Biochemist: The target is a bacterial DUF2225 domain-containing protein, with this sequence: MHLADIAVKCPSCGVKFNSRQLVVTIDTGRRNSELRQDFEGRAEQYEPYTVCTCPSCGRADWTARFEPTQEVVTLQQPNSTPHLQFRAAALAAERSGRDFYNVGLLYLHAAWCADDNRAYPQAREYRRLSADSFKKSLFDVSCPVDQRMEIEYLVGELLRRSGDFEASKMHFRQAIPRLSAKYAYMARKLMRLAEASSLESIRFENEGN

The starting design is a 73-residue minibinder: MLRLYSDEKGIKDPELLEKFVDRLAEAELKHLRGKISLKEAHKEQAKVIKEMEEAGFEGIASREALEKWVKSQ

Predicted structure:
């Protein structure tokens, strides 16, 4: 994981400031059951460096929404709690009428960052909100066609990890006929965990990889 | 942000790998700092990845992984 300070411009108020951003990361291909990257043998958490908050107007959004600038600046992005930044970004996206797929991704990243901060009640609520928004994205054309199967799988897992075990099992039972062999295998495994009322995160089993 | 794929069998020379990663990061930083376009950064990074493959590093980055990274930015 390679980080750097990047001068950016707020898309809302135009203020220029430094943001610490992710430049390069190494992907091992390992994923957990929520498709979060697993950095084997390292406790690296890159998601905090993919959200940005304007120090002037408080706009929170993906770092990609903040245009880089060549201007030399001294103002620095505040050292704000990452899951609160993603939550603020998700709430703003909902109010502005941004697509449900993007809202689902923002809440998913909020949940992961909340786990990293041991904010487990918040992480469960973020997962419920993410699952709800992803479900809507499957009906309103906001979910990209090439992401629909993965998102359908994710809804079931997010419901389980939020503690809604019955909704998770019901969702997976209906979704399995539409899933690929590997996602269907995982869905059946996660249904057994839901039946046991388990919130445990497990490795995504990537047979034949 | 640039994501590289690496498997356990591909890391023979960690010092040489770090030099290649530094060159990839330089191109990315030039783009993030407005010095070059995203397309120019990808072209430079593709050149470095080809050199890494010639040096015997396998599975460092797939075309698909690089393209997904571009779309996420």
């Amino acid at each position: 994981m390679h980080l750097a300070d990047i001068a950016v411009k707020c898309p809302s108020c135009g203020v220029k400031f430094n943001s610490r951003q992710l430049v390069v990361t190494i992907d091992t291909g390992r994923r957990n059951s929520e498709l979060r990257q697993d950095f084997e043998g390292r406790a690296e958490q890159y998601e905090p460096y993919t959200v940005c908050t304007c120090p002037s107007c408080g706009r929170a959004d993906w770092t990609a929404r903040f245009e880089p600038t060549q201007e030399v600046v001294t103002l620095q992005q505040p050292n704000s709690t990452p899951h609160l930044q993603f939550r603020a970004a998700a709430l703003a996206a909902e109010r502005s009428g941004r697509d449900f797929y993007n809202v689902g991704l923002l809440y998913l990243h909020a949940a992961w960052c909340a786990d990293d901060n041991r904010a487990y009640p918040q992480a469960r609520e973020y997962r419920r909100l993410s699952a709800d928004s992803f479900k809507k994205s499957l009906f309103d054309v906001s979910c990209p066609v090439d992401q629909r199967m993965e998102i359908e799988y994710l809804v079931g897992e997010l419901l389980r990890r939020s503690g809604d075990f019955e909704a998770s099992k019901m969702h997976f039972r209906q979704a399995i006929p539409r899933l690929s062999a590997k996602y269907a295998y995982m869905a059946r495994k996660l249904m057994r965990l839901a039946e046991a009322s388990s919130l445990e995160s497990i490795r995504f089993e990537n047979e034949g990889n | 942000m640039l994501r590289l794929y690496s498997d356990e069998k591909g890391i023979k020379d960690p010092e040489l790998l770090e030099k290649f990663v530094d060159r990839l990061a330089e191109a990315e930083l030039k783009h993030l700092r407005g010095k070059i376009s995203l397309k120019e950064a990808h072209k430079e990074q593709a050149k470095v990845i080809k050199e890494m493959e010639e040096a015997g590093f396998e599975g460092i980055a797939s075309r698909e992984a690089l393209e997904k990274w571009v779309k996420s930015q």

How does it sit?

Structural biologist: It has no clearly defined place on the target. All the structures and binding outcomes we discuss are computed predictions, not measurements.

Biochemist: What happens to predicted binding with L32K, in the binder's first helix?

Structural biologist: It probably stays level. With leucine or lysine the placement is uncertain, so the starting design remains the running best.

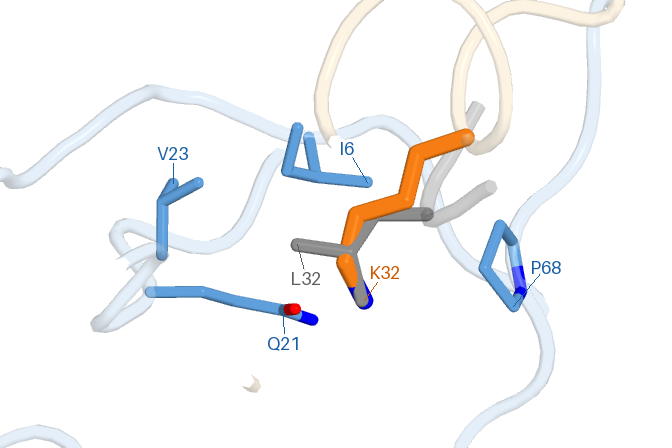
L32K, with the old side chain gray, the new one orange, and target I6, Q21, V23 and P68 blue. Each close-up shows one of several predicted models, with close polar atoms joined by dashes; the discussion ignores those that don't recur across predictions.

Biochemist: Would R3A, in the binder's strand, loosen its modelled grip?

Structural biologist: No, the predicted grip is about the same. Alanine grazes target T25, while arginine has no reliable contacts to compare.

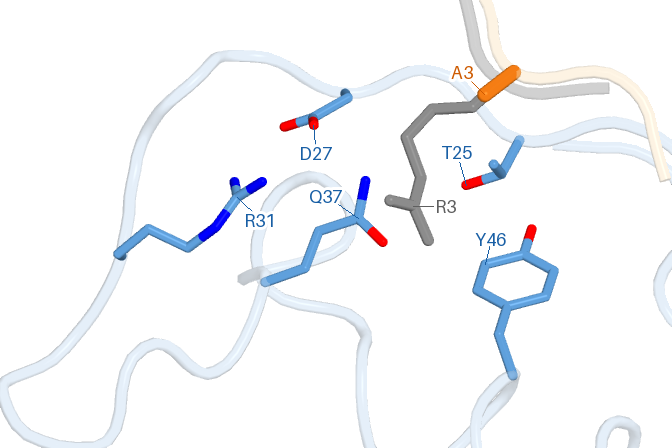
R3A, with target T25, D27 and Q37.

Biochemist: True or false: L29Y, in the first helix, weakens predicted binding.

Structural biologist: True, it is expected to weaken. Tyrosine is bulkier and more polar, but neither version settles into place, so the cause is unclear.

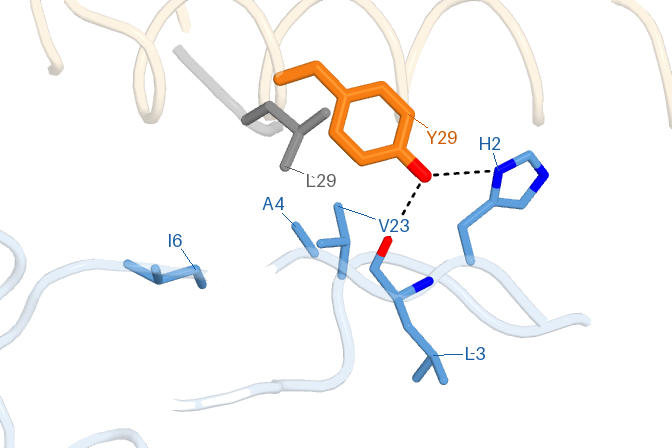
L29Y, with target A4, I6 and V23.

Biochemist: What does R33Y, a turn further along, do?

Structural biologist: Predicted binding deteriorates. An aromatic ring replaces a flexible, positive side chain, with no dependable contacts before or after.

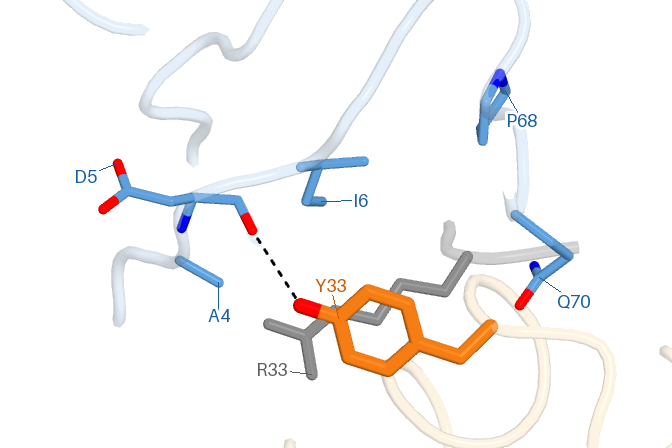
R33Y, with target A4, D5 and I6.

Biochemist: Would L32V cost any grip?

Structural biologist: No, the computed grip holds about level. The smaller valine does find a place against target I6 and P68, but without a clear benefit, so it is not kept.

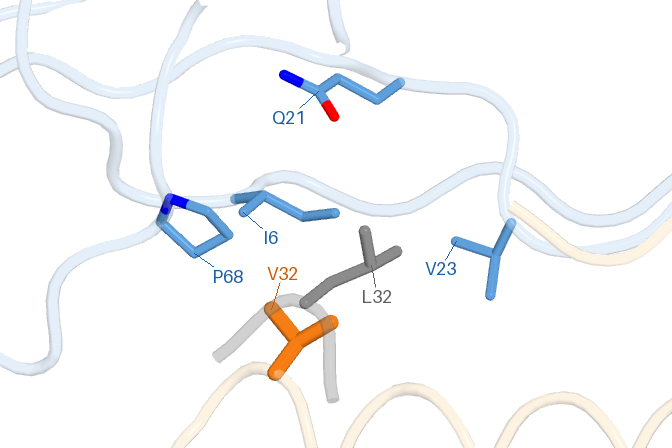
L32V, with target I6 and P68.

Biochemist: True or false: E28D, in the same helix, weakens predicted binding.

Structural biologist: True, it comes out weaker. Aspartate keeps the charge but is shorter and less suited to helices. That might matter, though both placements are uncertain.

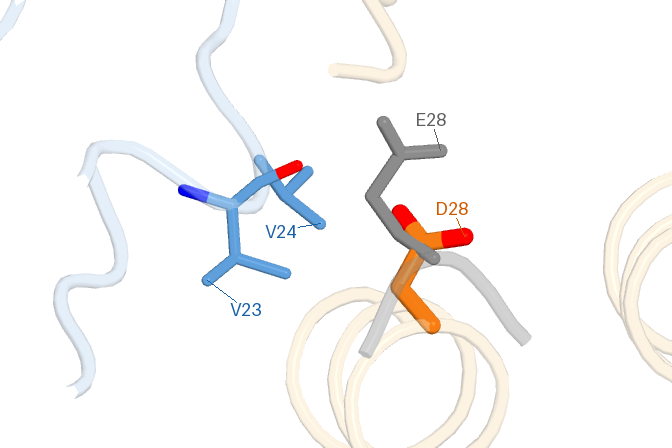
E28D, with target V23 and V24.

Biochemist: What happens with M1D, at the binder's amino terminus?

Structural biologist: Binding probably deteriorates. A greasy side chain becomes an acidic one, but there are no trustworthy contacts to explain the loss.

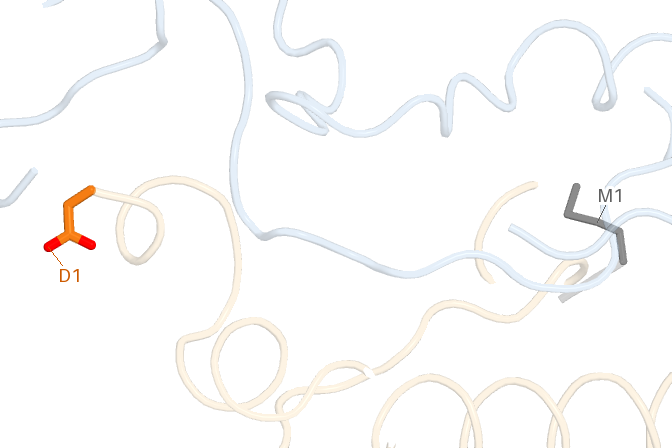
M1D, with the old binder laid onto the new pose and no target residue close enough to draw.

Biochemist: Would L29F loosen the hold?

Structural biologist: Yes, the predicted hold loosens, and the placement stays unresolved. Both rings tried here do worse than leucine, suggesting that their bulk or shape fits poorly.

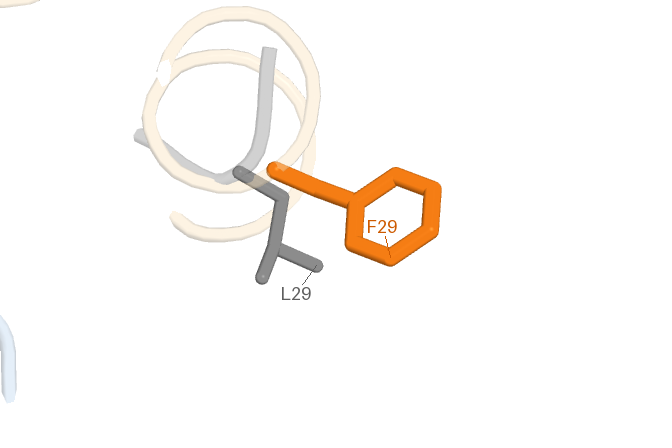
L29F, with the old binder laid onto the new pose and no target residue close enough to draw.

Biochemist: True or false: V21G, in the first helix, weakens predicted binding.

Structural biologist: False, it hardly shifts. Glycine removes the side chain, but neither version docks convincingly, so we learn little. The starting design is still the running best.

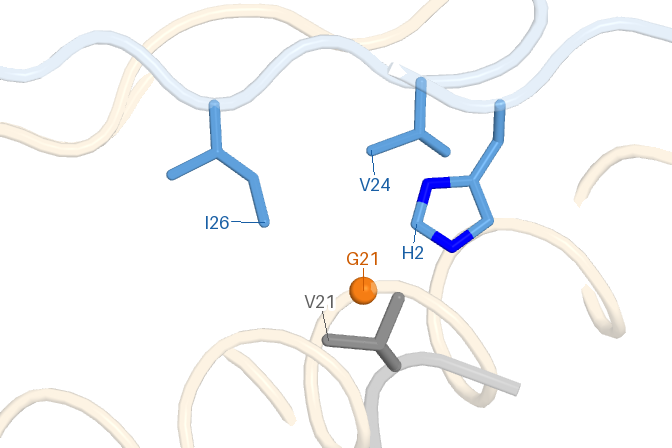
V21G, with target H2, V24 and I26.

Biochemist: What does L17F, earlier in that helix, do?

Structural biologist: Binding probably improves. The binder now takes a defined position, with phenylalanine against target I26. The broader hydrophobic face plausibly anchors it there. This becomes the running best.

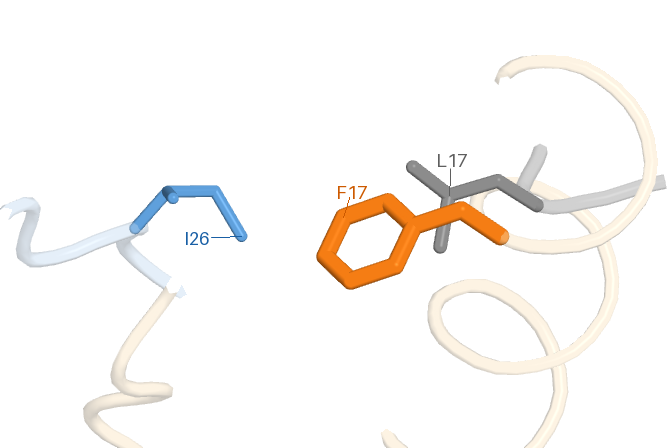
L17F, with target I26.

Biochemist: Would adding R33L weaken the grip?

Structural biologist: Yes, the predicted grip loosens greatly. In the running best, arginine hydrogen-bonds to the backbone of target D5 and rests against target I6. Leucine's side chain cannot make that bond, and the defined placement is lost. Since tyrosine also did worse, I infer that arginine's reach and bonding geometry matter.

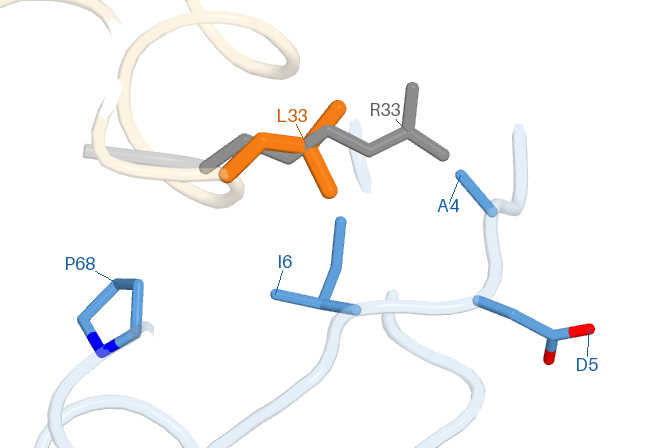
R33L laid onto the earlier design's pose, with target D5 and I6.

Biochemist: True or false: R3Y together with A25R, in the first helix, weakens predicted binding.

Structural biologist: True, it is far weaker, with no settled position. Binder R3 lies against target T25 and forms a salt bridge with target D27, which tyrosine cannot do. Binder A25 sits against target H2, where arginine may be too large. Either edit could be responsible.

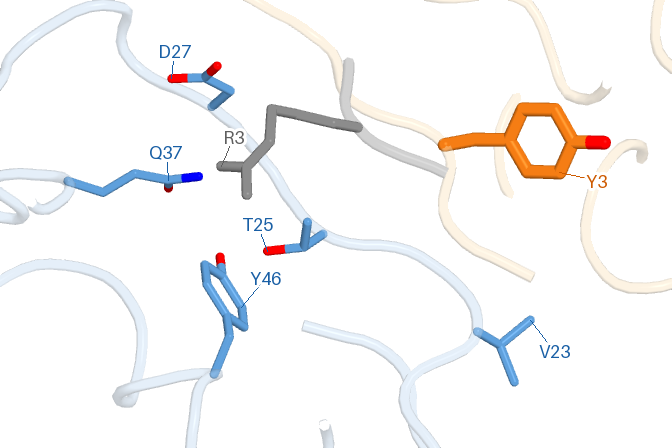
R3Y, with target T25, D27 and Q37.

Biochemist: What happens with S6I, in the strand, plus V70M, in the third helix?

Structural biologist: Predicted binding improves, and both are carried forward. Binder position 6 keeps its backbone hydrogen bond to target D27, and position 70 has no lasting target contact either way. Binder L4 actually loses its contact with target V24, and binder E18 its hydrogen bond to target H2, so the contacts don't explain the gain. Isoleucine suits strands and may steady this one, but neither edit is isolated.

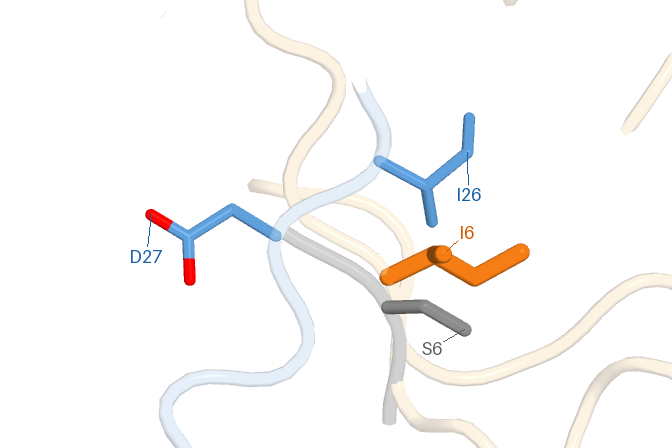
S6I, with target I26 and D27.

Biochemist: On this new running best, would L32K loosen the grip?

Structural biologist: Yes, the modelled grip loosens. Both side chains lie against target I6, and binder M1 and V21 even gain contacts with target T25 and V24, respectively. The reason for the drop is unclear.

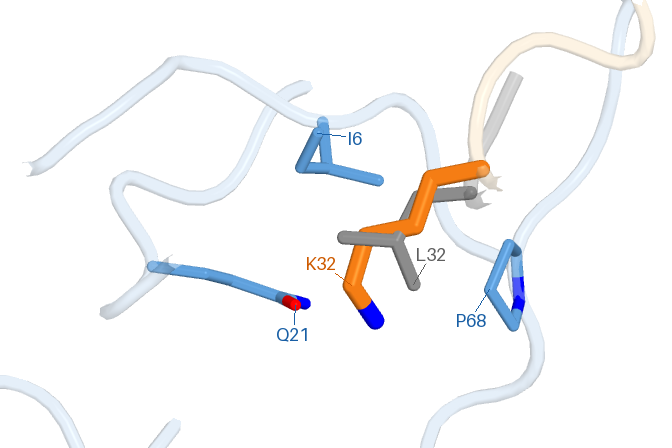
L32K, with target I6, Q21 and P68.

Biochemist: True or false: R3A weakens predicted binding on this background.

Structural biologist: True, it becomes weaker. Arginine lies along target T25 and D27, salt-bridges to that aspartate and hydrogen-bonds to target Q37. Alanine only brushes target T25. The edit probably looked neutral earlier because there was no settled interface to damage.

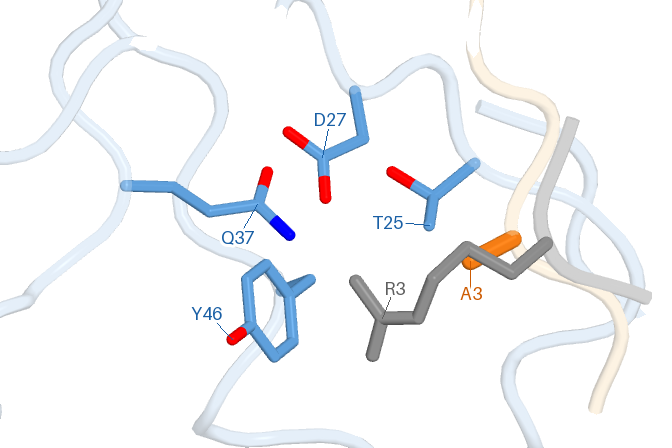
R3A, with target T25, D27 and Q37.

Biochemist: What does L32K do alongside R63D, in a binder loop?

Structural biologist: Binding probably improves, making this the running best. Lysine still meets target I6, and position 63 has no persistent target contact before or after. Binder M1 and V21 gain the same contacts as with L32K alone, which did worse. That points to R63D, by itself or in concert with the lysine, perhaps through the binder's fold or overall charge.

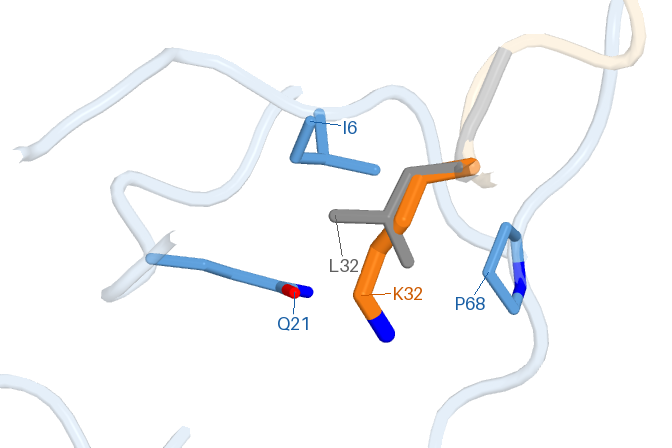
L32K, with target I6, Q21 and P68.

Biochemist: Would I6R with L24T, in the first helix, loosen the grip?

Structural biologist: Yes, the predicted grip loosens sharply, and the binder's position becomes uncertain. In the running best, binder I6 bonds to target D27 through the backbone, and binder L24 just skims target V24. Arginine might unsettle the strand, or threonine the helix, but their effects cannot be separated.

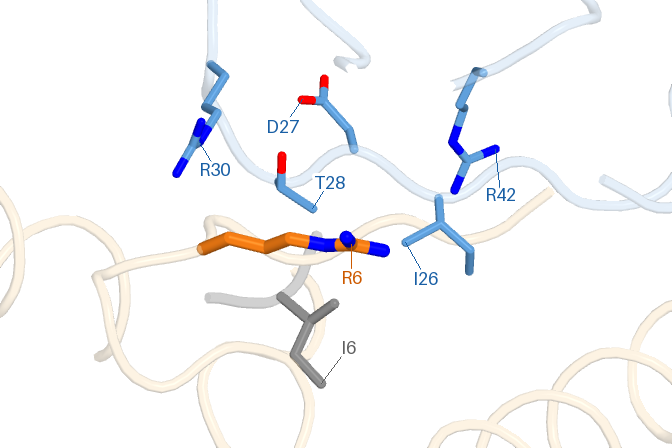
I6R laid onto the earlier design's pose, with target I26, D27 and R30.

Biochemist: True or false: S62A, in a binder loop, weakens predicted binding.

Structural biologist: False, it is expected to strengthen, and the edit is kept. Neither serine nor alanine steadily touches the target, yet binder M1 gains contact with target V23, and binder A25 with target V24. The effect looks indirect, possibly a small change in how the binder sits.

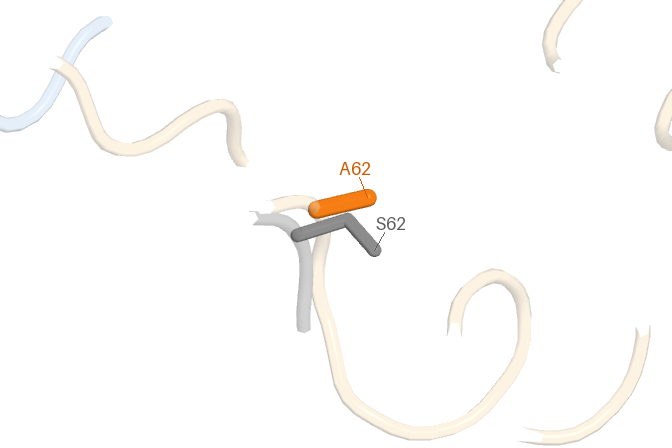
S62A, with no target residue close enough to draw.

Biochemist: Which design is best overall?

Structural biologist: That last one, carrying S6I, L17F, L32K, S62A, R63D and V70M. Its predicted binding is far better than the start's, and its interface is confidently modelled.

Its sequence is: MLRLYIDEKGIKDPELFEKFVDRLAEAELKHKRGKISLKEAHKEQAKVIKEMEEAGFEGIAADEALEKWMKSQ

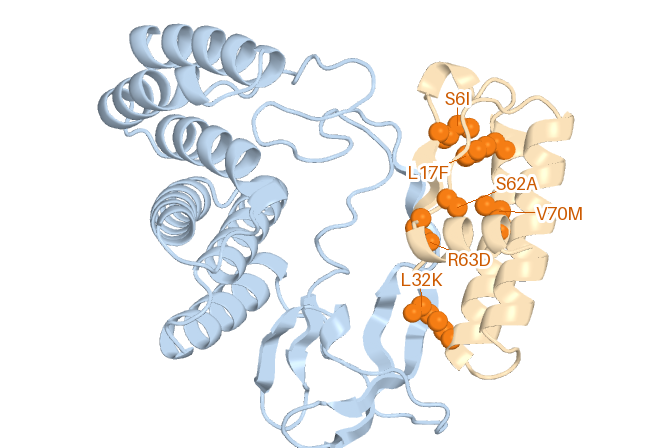
The whole final complex, with the target pale blue, the binder pale orange and side chains that differ from the start as orange spheres.

Biochemist: So what does this target want from a binder?

Structural biologist: The predictions favor a paired strand with a helix alongside. Binder L2, L4 and I6 make backbone hydrogen bonds along target V23, T25 and D27. Arginine at binder position 3 engages target D27 and Q37, while binder E8 salt-bridges to target R30.

On the helix, they favor phenylalanine at 17 against target I26, and arginine at 33 reaching the backbone of target D5. Between them, the binder's nonpolar V21, A25 and L29 cover target H2, A4, V23, V24 and I26, and binder D22 hydrogen-bonds to target H2. Position 32 meets target I6, but lysine there comes out ahead only alongside R63D. Loop edits away from the interface can help too.

The predictions argue against replacing either of those arginines, and against the pairs R3Y with A25R and I6R with L24T. Rings at binder position 29 and aspartate at 1 or 28 are also disfavored, though that evidence comes from designs with uncertain placement.